Client: The target is a guanylate cyclase-related protein from Archangiaceae: MRTSPLTPPPLAVEPMTRAILFEGLFVHGLPRNERFEAEMREAGFDRDDLLPQYPLKLFRQCLDIACKHFYPGLTVEEGRRRLGQQFVQGFGQTVLGRVVSVSVPLLGPARFLKKFPEHLRFDSSPIVVNAVQVSERQFRMEFRTGVGLSPYFLCGLLEEALRMARVTPVIRVAPTSPISFDLHITW

The starting nanobody is: EVQLQASGGGFVQPGGSLRLSCAASGSTFDVYVVGWFRQAPGKEREFVSAISNDPEGRSYYADSVKGRFTISRDNSKNTVYLQMNSLRAEDTATYYCAPLDFLWRLGEPAYWGQGTQVTVSS

In silico complex, binder last:
């Protein structure tokens, strides 16, 4: 390291995510709101000038901004879960989301969950996600190096997506380290 | 990664029929749900039909094509077909097929392949 005591060392490459995660929720999943959009721009997300990628940690900041503006009376857990549900509901109002609403029932819950890790893969992302089928109606989704991902946002997202598959899921969060967790899914 | 390619387009008069084919460009056809889409010049891509790989072939159709189009799947040939009957001028478009097993990829332009042109004209 070539830094002096007064100069911080260069940071390692930050985990990045593709714009589709941001666009799905913050462009399609939530109503327009000038104060919300202004605060999002100050944080680094401009819905009218999308970048190809964003820092994964920015996604958590944006969830907090959205909770403040749309769910101010909810706990962090509840707010993030509602945003995950809103992502799926709002996305379903788009042409692409209508395709999702046809696809998920045709796949069924098990195939949807088996393919879910591929939906989160990014070339530059350190996110490691494994789908383990424990039994016919039980999965464990293992998130290792899940920096920037909210387990409660994922719970809301998966709850709504699985309801499209015509099942009523129960999802429990099991932390495994400060940066990893499992989701235990039954239906 | 599975890439699908649509073929079988052409020119047809109103009221005519065409059958489109959708086949994997790689060595495996390991896709459970296949969807058909179309895009007319200057318009956004729209959903047409989709089919699963279960024995009963569960399927879904956009309202605009229901009753006129039939989607089917022949696993012995690793091919999905779209039979288009009673064609109208408004069915003129480039038709694409794509795997629906990977929902987030539907937003990536490269995922769609080349498509096949269908032109319905007097």
């Amino acid at each position: 390291m070539r830094t002096s005591p007064l100069t911080p060392p260069p940071l390692a490459v930050e985990p990045m995510t593709r714009a589709i995660l941001f666009e799905g929720l913050f462009v399609h999943g939530l109503p327009r709101n000038e104060r919300f959009e202004a605060e999002m721009r100050e944080a680094g997300f401009d819905r009218d000038d999308l970048l190809p990628q964003y820092p994964l940690k920015l996604f958590r900041q944006c969830l907090d901004i959205a909770c403040k503006h749309f769910y101010p009376g909810l706990t962090v857990e509840e707010g993030r879960r509602r945003l995950g549900q809103q992502f799926v509901q709002g996305f379903g109002q788009t042409v692409l989301g209508r395709v999702v609403s046809v696809s998920v029932p045709l796949l069924g819950p098990a195939r949807f969950l088996k393919k879910f890790p591929e939906h989160l893969r990014f070339d530059s992302s350190p996110i490691v996600v494994n789908a383990v089928q424990v039994s016919e109606r039980q999965f464990r989704m293992e998130f290792r190096t899940g920096v920037g991902l909210s387990p409660y946002f994922l719970c809301g997202l998966l709850e709504e997506a699985l309801r499209m598959a015509r099942v009523t899921p129960v999802i429990r969060v099991a932390p495994t380290s400060p940066i990893s967790f499992d989701l235990h899914i039954t239906w | 990664e599975v890439q699908l390619q649509a073929s079988g387009g052409g020119f047809v008069q109103p009221g005519g029929s065409l059958r489109l084919s959708c086949a994997a460009s790689g060595s495996t056809f390991d896709v459970y749900v296949v969807g058909w889409f179309r895009q007319a010049p200057g318009k956004e891509r729209e959903f047409v039909s989709a089919i699963s790989n279960d024995p009963e072939g569960r399927s879904y159709y956009a309202d605009s094509v229901k009753g006129r189009f039939t989607i089917s799947r022949d696993n012995s040939k690793n091919t999905v077909y779209l039979q288009m009957n009673s064609l109208r001028a408004e069915d003129t478009a480039t038709y694409y097929c794509a795997p629906l097993d990977f929902l987030w990829r539907l937003g990536e332009p490269a995922y769609w392949g080349q498509g096949t042109q269908v032109t319905v004209s007097s």

Consultant: Every structure and binding outcome here is a prediction from modelled complexes, not a measurement.

Client: Numbering straight along each chain, what does Leu100Asn/Asp101Asn do in the binder's CDR3?

Consultant: Leu100 packs against the target's Val99 and Ser103, while Asp101 grazes its Leu107, Lys115 and His119. The modelled interaction gets weaker, with no reliable pose. A polar amide probably suits Val99 poorly, though losing the charge at 101 may also matter.

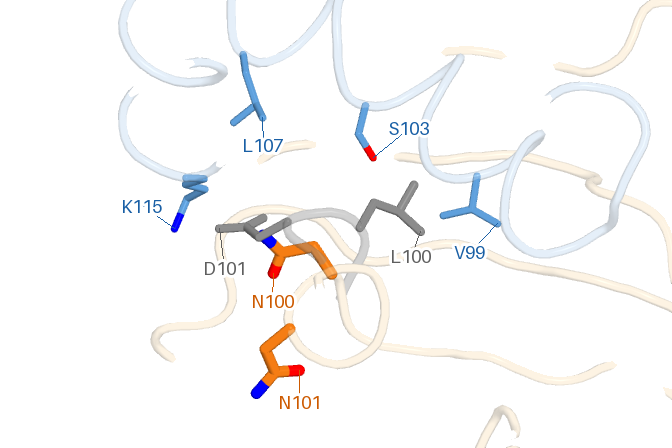
Leu100Asn/Asp101Asn near target Val99, Ser103, Leu107 and Lys115, with old side chains gray, new ones orange and target residues blue. The close-ups each come from a single predicted structure, whose polar contacts are dashed; the discussion ignores those that don't recur across predictions.

Client: What about Asp101Tyr/Phe102Ile?

Consultant: This pairs lightly engaged Asp101 with Phe102, which rests on the target's Lys115 and Glu118. The mutant interacts more weakly in the model, and its placement is uncertain. Tyrosine may be too bulky, but the swaps can't be separated here.

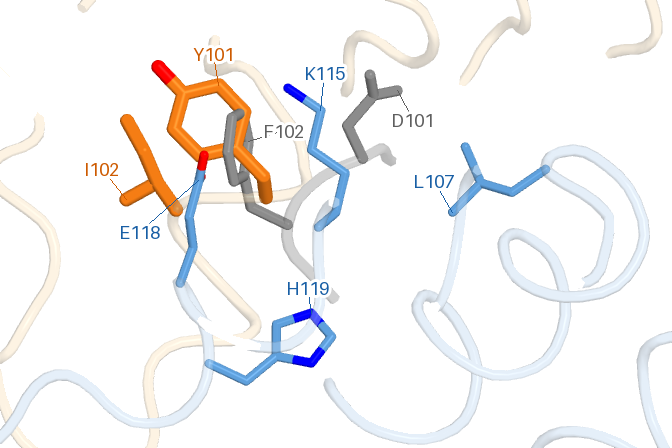
Asp101Tyr/Phe102Ile near target Leu107, Lys115, Glu118 and His119.

Client: And Asp101Gln/Trp104Thr?

Consultant: Besides Asp101, this replaces Trp104, which lies against target His119. The modelled interaction becomes far weaker, and no dependable pose emerges. Threonine offers little of tryptophan's broad surface, which could explain it, as could neutralizing Asp101.

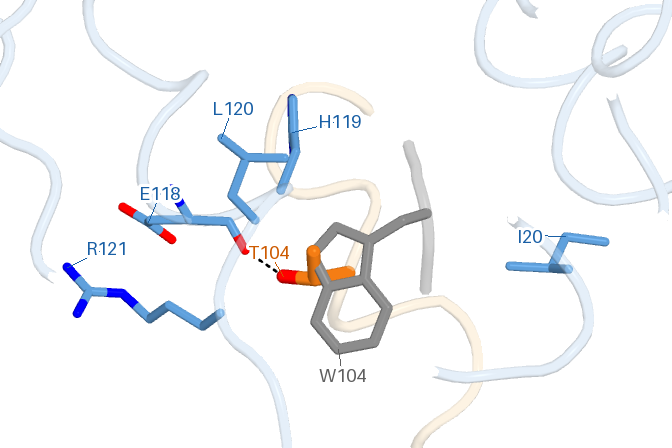
Trp104Thr near target Glu118, His119, Leu120 and Arg121.

Client: How does Arg58Lys fare in CDR2?

Consultant: Arg58 hydrogen-bonds to the backbone of target Pro105 and Leu106 and packs on Leu106. Predicted strength is essentially unchanged, so the start remains the current lead. Lysine only brushes Leu106, and binder Leu103 trades target Phe112 for Ser103. Arginine's hydrogen bonds seem dispensable.

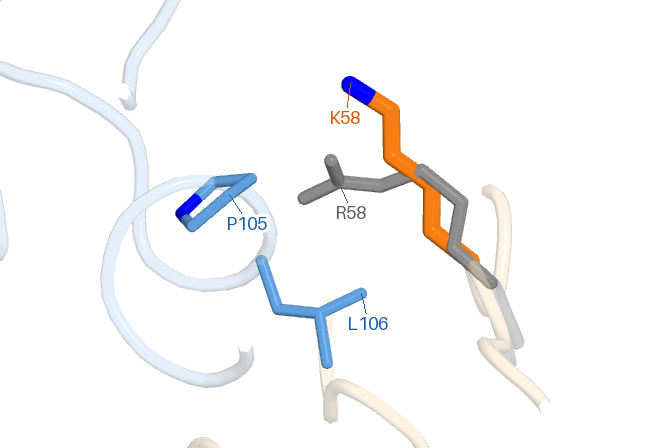
Arg58Lys beside target Pro105 and Leu106.

Client: What happens with Tyr32Asn/Phe102Ile?

Consultant: Tyr32, in CDR1, leans on target Leu107 and Arg111, and Phe102 on Lys115 and Glu118. The modelled interaction holds about level. Asn32 keeps only Arg111, while Ile102 meets Glu118 and His119. Binder Leu103 loses Phe112, but hydrogen bonds from binder Asn53 to Arg111 and from Leu100's backbone to Ser103 may compensate. Isoleucine's tolerance here casts suspicion on Asp101Tyr in the earlier pair.

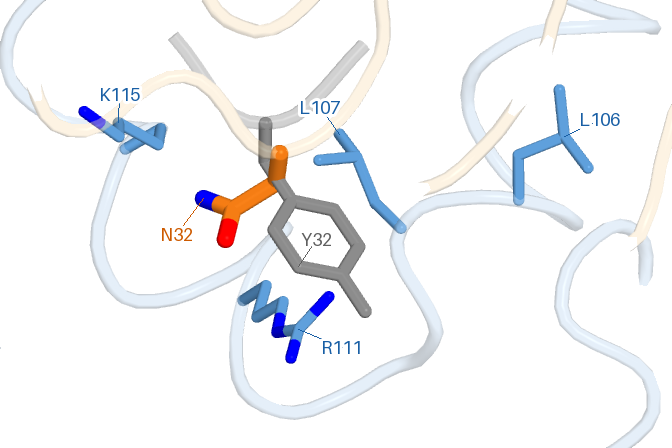
Tyr32Asn near target Leu106, Leu107, Arg111 and Lys115.

Client: And Asp101Glu/Gly107Thr?

Consultant: Both are marginal contacts, with binder Gly107 just reaching target Leu96. There is little change in the modelled interaction, so neither swap is kept. Glu101 packs on target Leu107, Thr107 hydrogen-bonds to Arg18 and binder Tyr32 to Arg111, while Leu103 loses Phe112. Keeping an acid near target Lys115 may be why this change at 101 is tolerated.

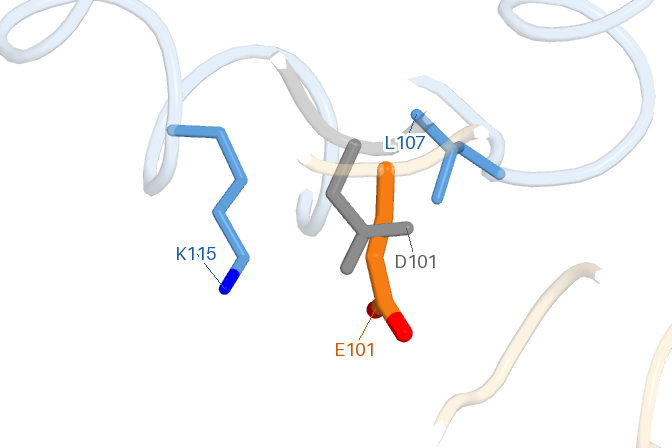
Asp101Glu beside target Leu107 and Lys115.

Client: What does Leu100Pro do?

Consultant: It replaces the leucine lying on target Val99 and Ser103. The modelled interaction weakens sharply, leaving no trustworthy pose. Proline shortens the hydrophobic reach and constrains the backbone. Together with the asparagine mutant, this suggests the site needs leucine's nonpolar bulk.

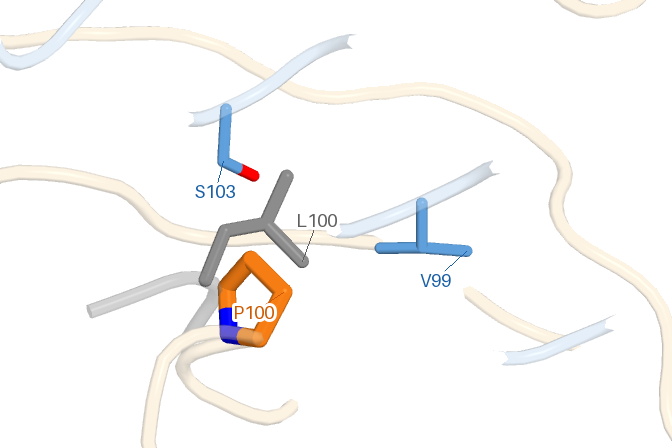
Leu100Pro beside target Val99 and Ser103.

Client: How about Leu106Gly/Glu108Ile?

Consultant: The binder's Leu106 covers target Leu96 and Val99, and Glu108 skims Arg18. A much weaker interaction is predicted, without a settled pose. Glycine probably uncovers that hydrophobic patch and loosens the loop, although removing an acid near Arg18 could contribute.

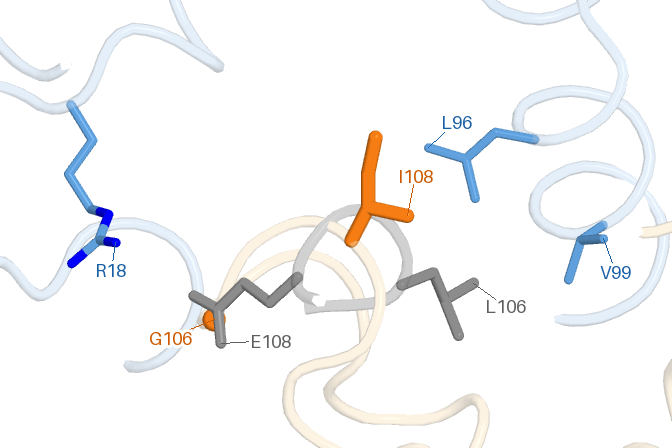
Leu106Gly/Glu108Ile laid onto the earlier design's pose, near target Arg18, Leu96 and Val99.

Client: And Asp101Ile/Trp104Thr?

Consultant: Again these are the acid near target Lys115 and the ring against His119. The modelled interaction is far weaker and the pose unresolved. Both Trp104Thr mutants suffer heavily, which implicates the tryptophan, but both also remove the acid.

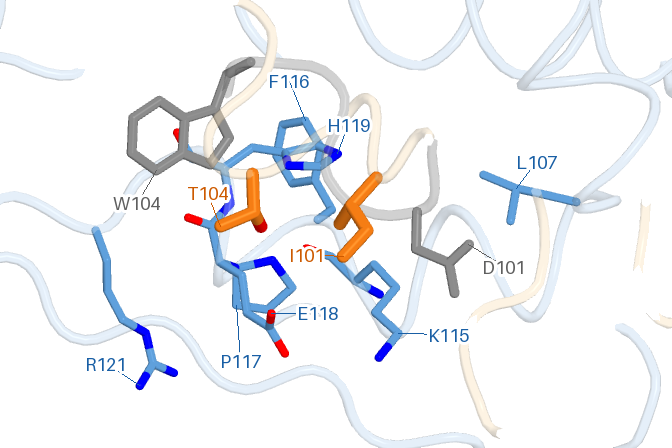
Asp101Ile/Trp104Thr laid onto the earlier design's pose, near target Leu107, Lys115, Glu118 and His119.

Client: What comes of Tyr32Phe/Asn53Gly?

Consultant: Tyr32 contacts target Leu107 and Arg111, while Asn53, in CDR2, has no lasting partner. The modelled interaction gets stronger, making this the current lead. Phe32 keeps both contacts, Gly53 stays unengaged, and Leu100's backbone gains a hydrogen bond to target Ser103. A less polar ring or a more flexible CDR2 might improve the seating, but neither swap is isolated.

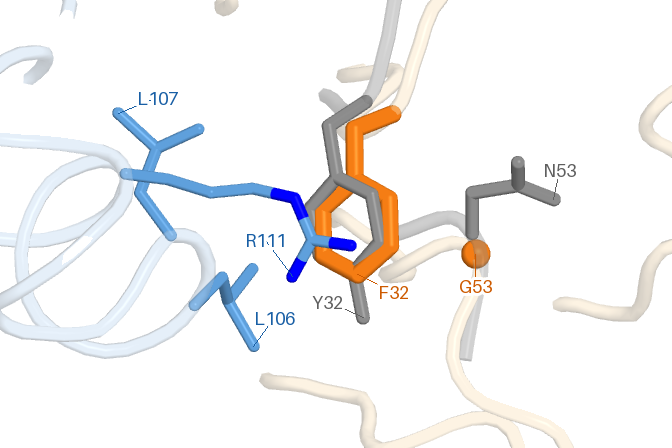
Tyr32Phe/Asn53Gly near target Leu106, Leu107 and Arg111.

Client: From that lead, what about Val33Asn/Asp54Met?

Consultant: Val33 nestles against the target's Leu106 and Leu107, whereas Asp54 makes no consistent contact. Predicted strength falls steeply, and no clear pose remains. Placing an amide against leucines is the likelier cause, though Met54 may play a part.

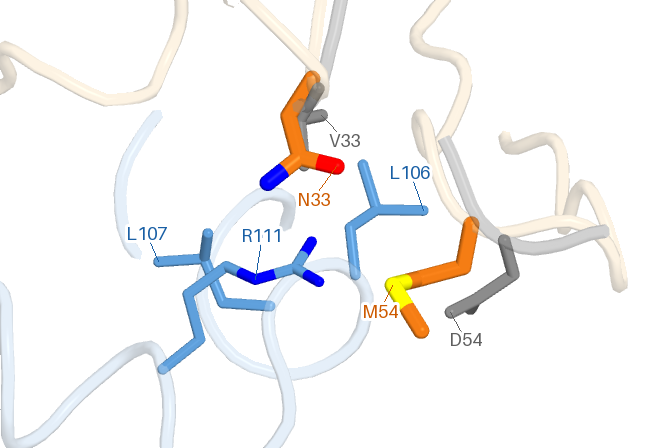
Val33Asn/Asp54Met near target Leu106, Leu107 and Arg111.

Client: And Ser52Leu/Arg58Asn?

Consultant: Both pack on target Leu106, and Arg58 also bonds to the backbone there. This gives a far weaker modelled interaction with no convincing placement. Since lysine at 58 gives up those bonds harmlessly, crowding by Leu52 is plausible, but asparagine's shortness or missing charge could also count.

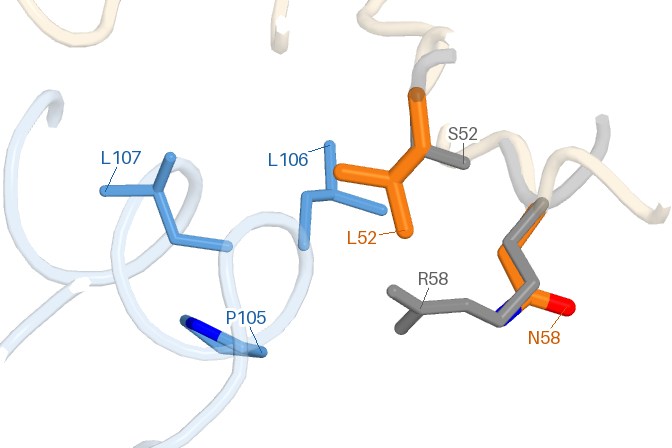
Ser52Leu/Arg58Asn laid onto the earlier design's pose, near target Pro105, Leu106 and Leu107.

Client: What does Phe102His do?

Consultant: In the current lead, Phe102 no longer has a steady target contact. The swap strengthens the modelled interaction and is carried forward. His102 hydrogen-bonds to target Lys115, so a polar ring appears to suit this charged edge.

The pose also shifts. Binder Val33, Leu100 and Leu103 gain target Ser103, Val102 and Val99 respectively, while Leu100 leaves Ser103 and binder Leu106 leaves Leu96. The benefit may therefore extend beyond the new bond.

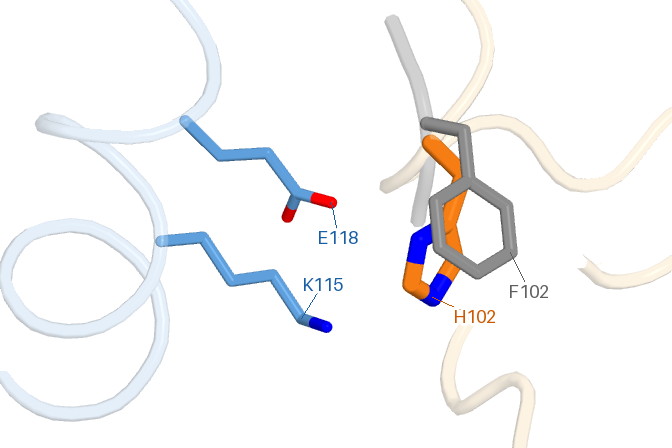
Phe102His beside target Lys115 and Glu118.

Client: How does Arg58Lys/Ala110Pro compare with that?

Consultant: Arg58 now packs on target Leu106 and bonds to its backbone, while Ala110, in CDR3, scarcely reaches Leu96. The modelled interaction grows stronger, and both swaps join the current lead. Lys58 just brushes Leu106 and Pro110 has no stable contact, so these contacts don't explain the gain. Proline may stiffen the loop, since Arg58Lys alone is neutral, although in a different background.

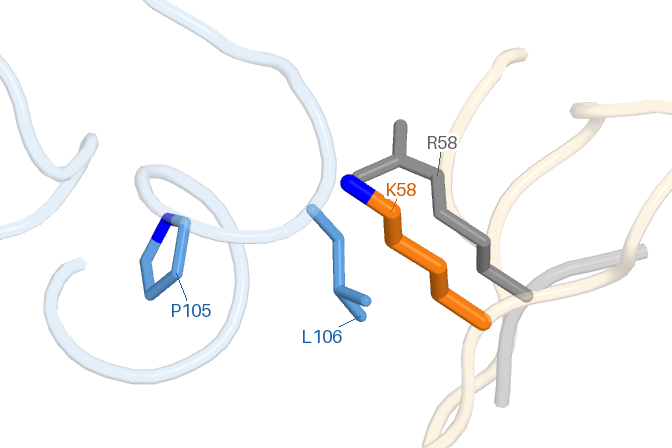
Arg58Lys near target Pro105 and Leu106.

Client: And Asp30Asn/Leu103Phe?

Consultant: The backbone of CDR1's Asp30 hydrogen-bonds to target Lys115, and Leu103 sits on Val99. The modelled interaction weakens, so the current lead stands. Asn30 loses its contact, Phe103 only skims Val99, Val100 and His119, and binder Asp101 loses its salt bridge to Lys115. Fresh contacts, including binder Arg105 on His119, evidently don't compensate. The ring may fit poorly, or less negative charge may loosen the hold on Lys115.

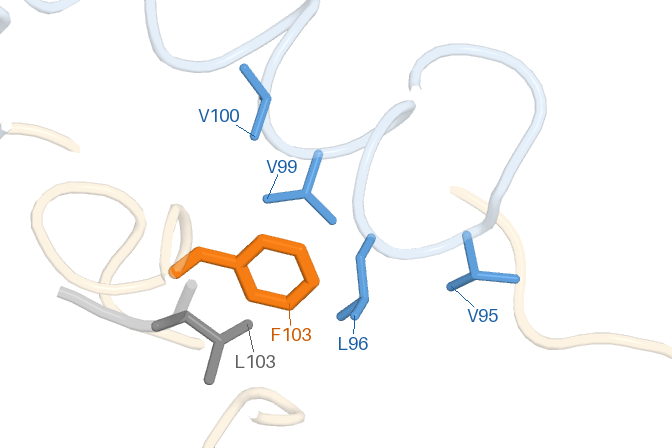
Leu103Phe near target Val95, Leu96, Val99 and Val100.

Client: Which design is best overall?

Consultant: The one carrying Tyr32Phe/Asn53Gly/Arg58Lys/Phe102His/Ala110Pro. Its modelled interaction is far stronger than the start's, with moderate confidence in the interface.

Its sequence is: EVQLQASGGGFVQPGGSLRLSCAASGSTFDVFVVGWFRQAPGKEREFVSAISGDPEGKSYYADSVKGRFTISRDNSKNTVYLQMNSLRAEDTATYYCAPLDHLWRLGEPPYWGQGTQVTVSS

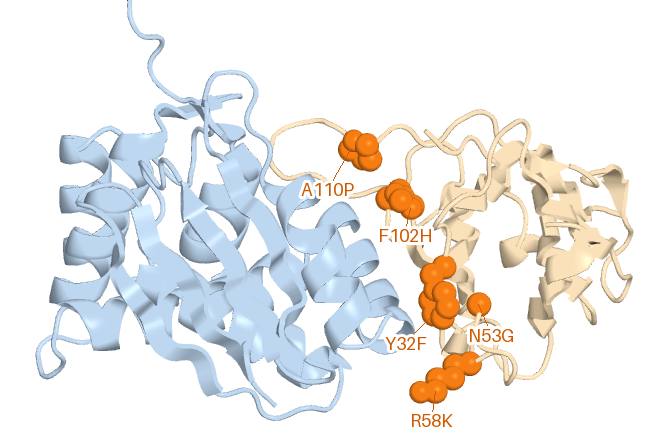
The whole final complex, with the target pale blue, the binder pale orange and side chains that differ from the start as orange spheres.

Client: So what does this target want from a binder?

Consultant: The predictions favor hydrophobic cover for its helical face. Binder Leu100, Leu103 and framework Phe37 gather on target Val99, while Trp104 spans Leu96, Val100, Phe112 and His119, and binder Leu106 reaches Phe91. Around the target's Leu106 and Leu107, they favor Phe32, nonpolar Val33 and small Ser52.

At the charged edge they favor polar partners: an acid at 101 and histidine at 102 for target Lys115, and Arg105 for Glu118. Gly53 and Pro110 may help through loop shape, and position 58 accepts arginine or lysine.

Avoid proline at 100. Paired swaps also caution against polar residues at 33 or 100, shrinking 104 or 106, enlarging 52 or 103, and removing the acids at 30 or 101.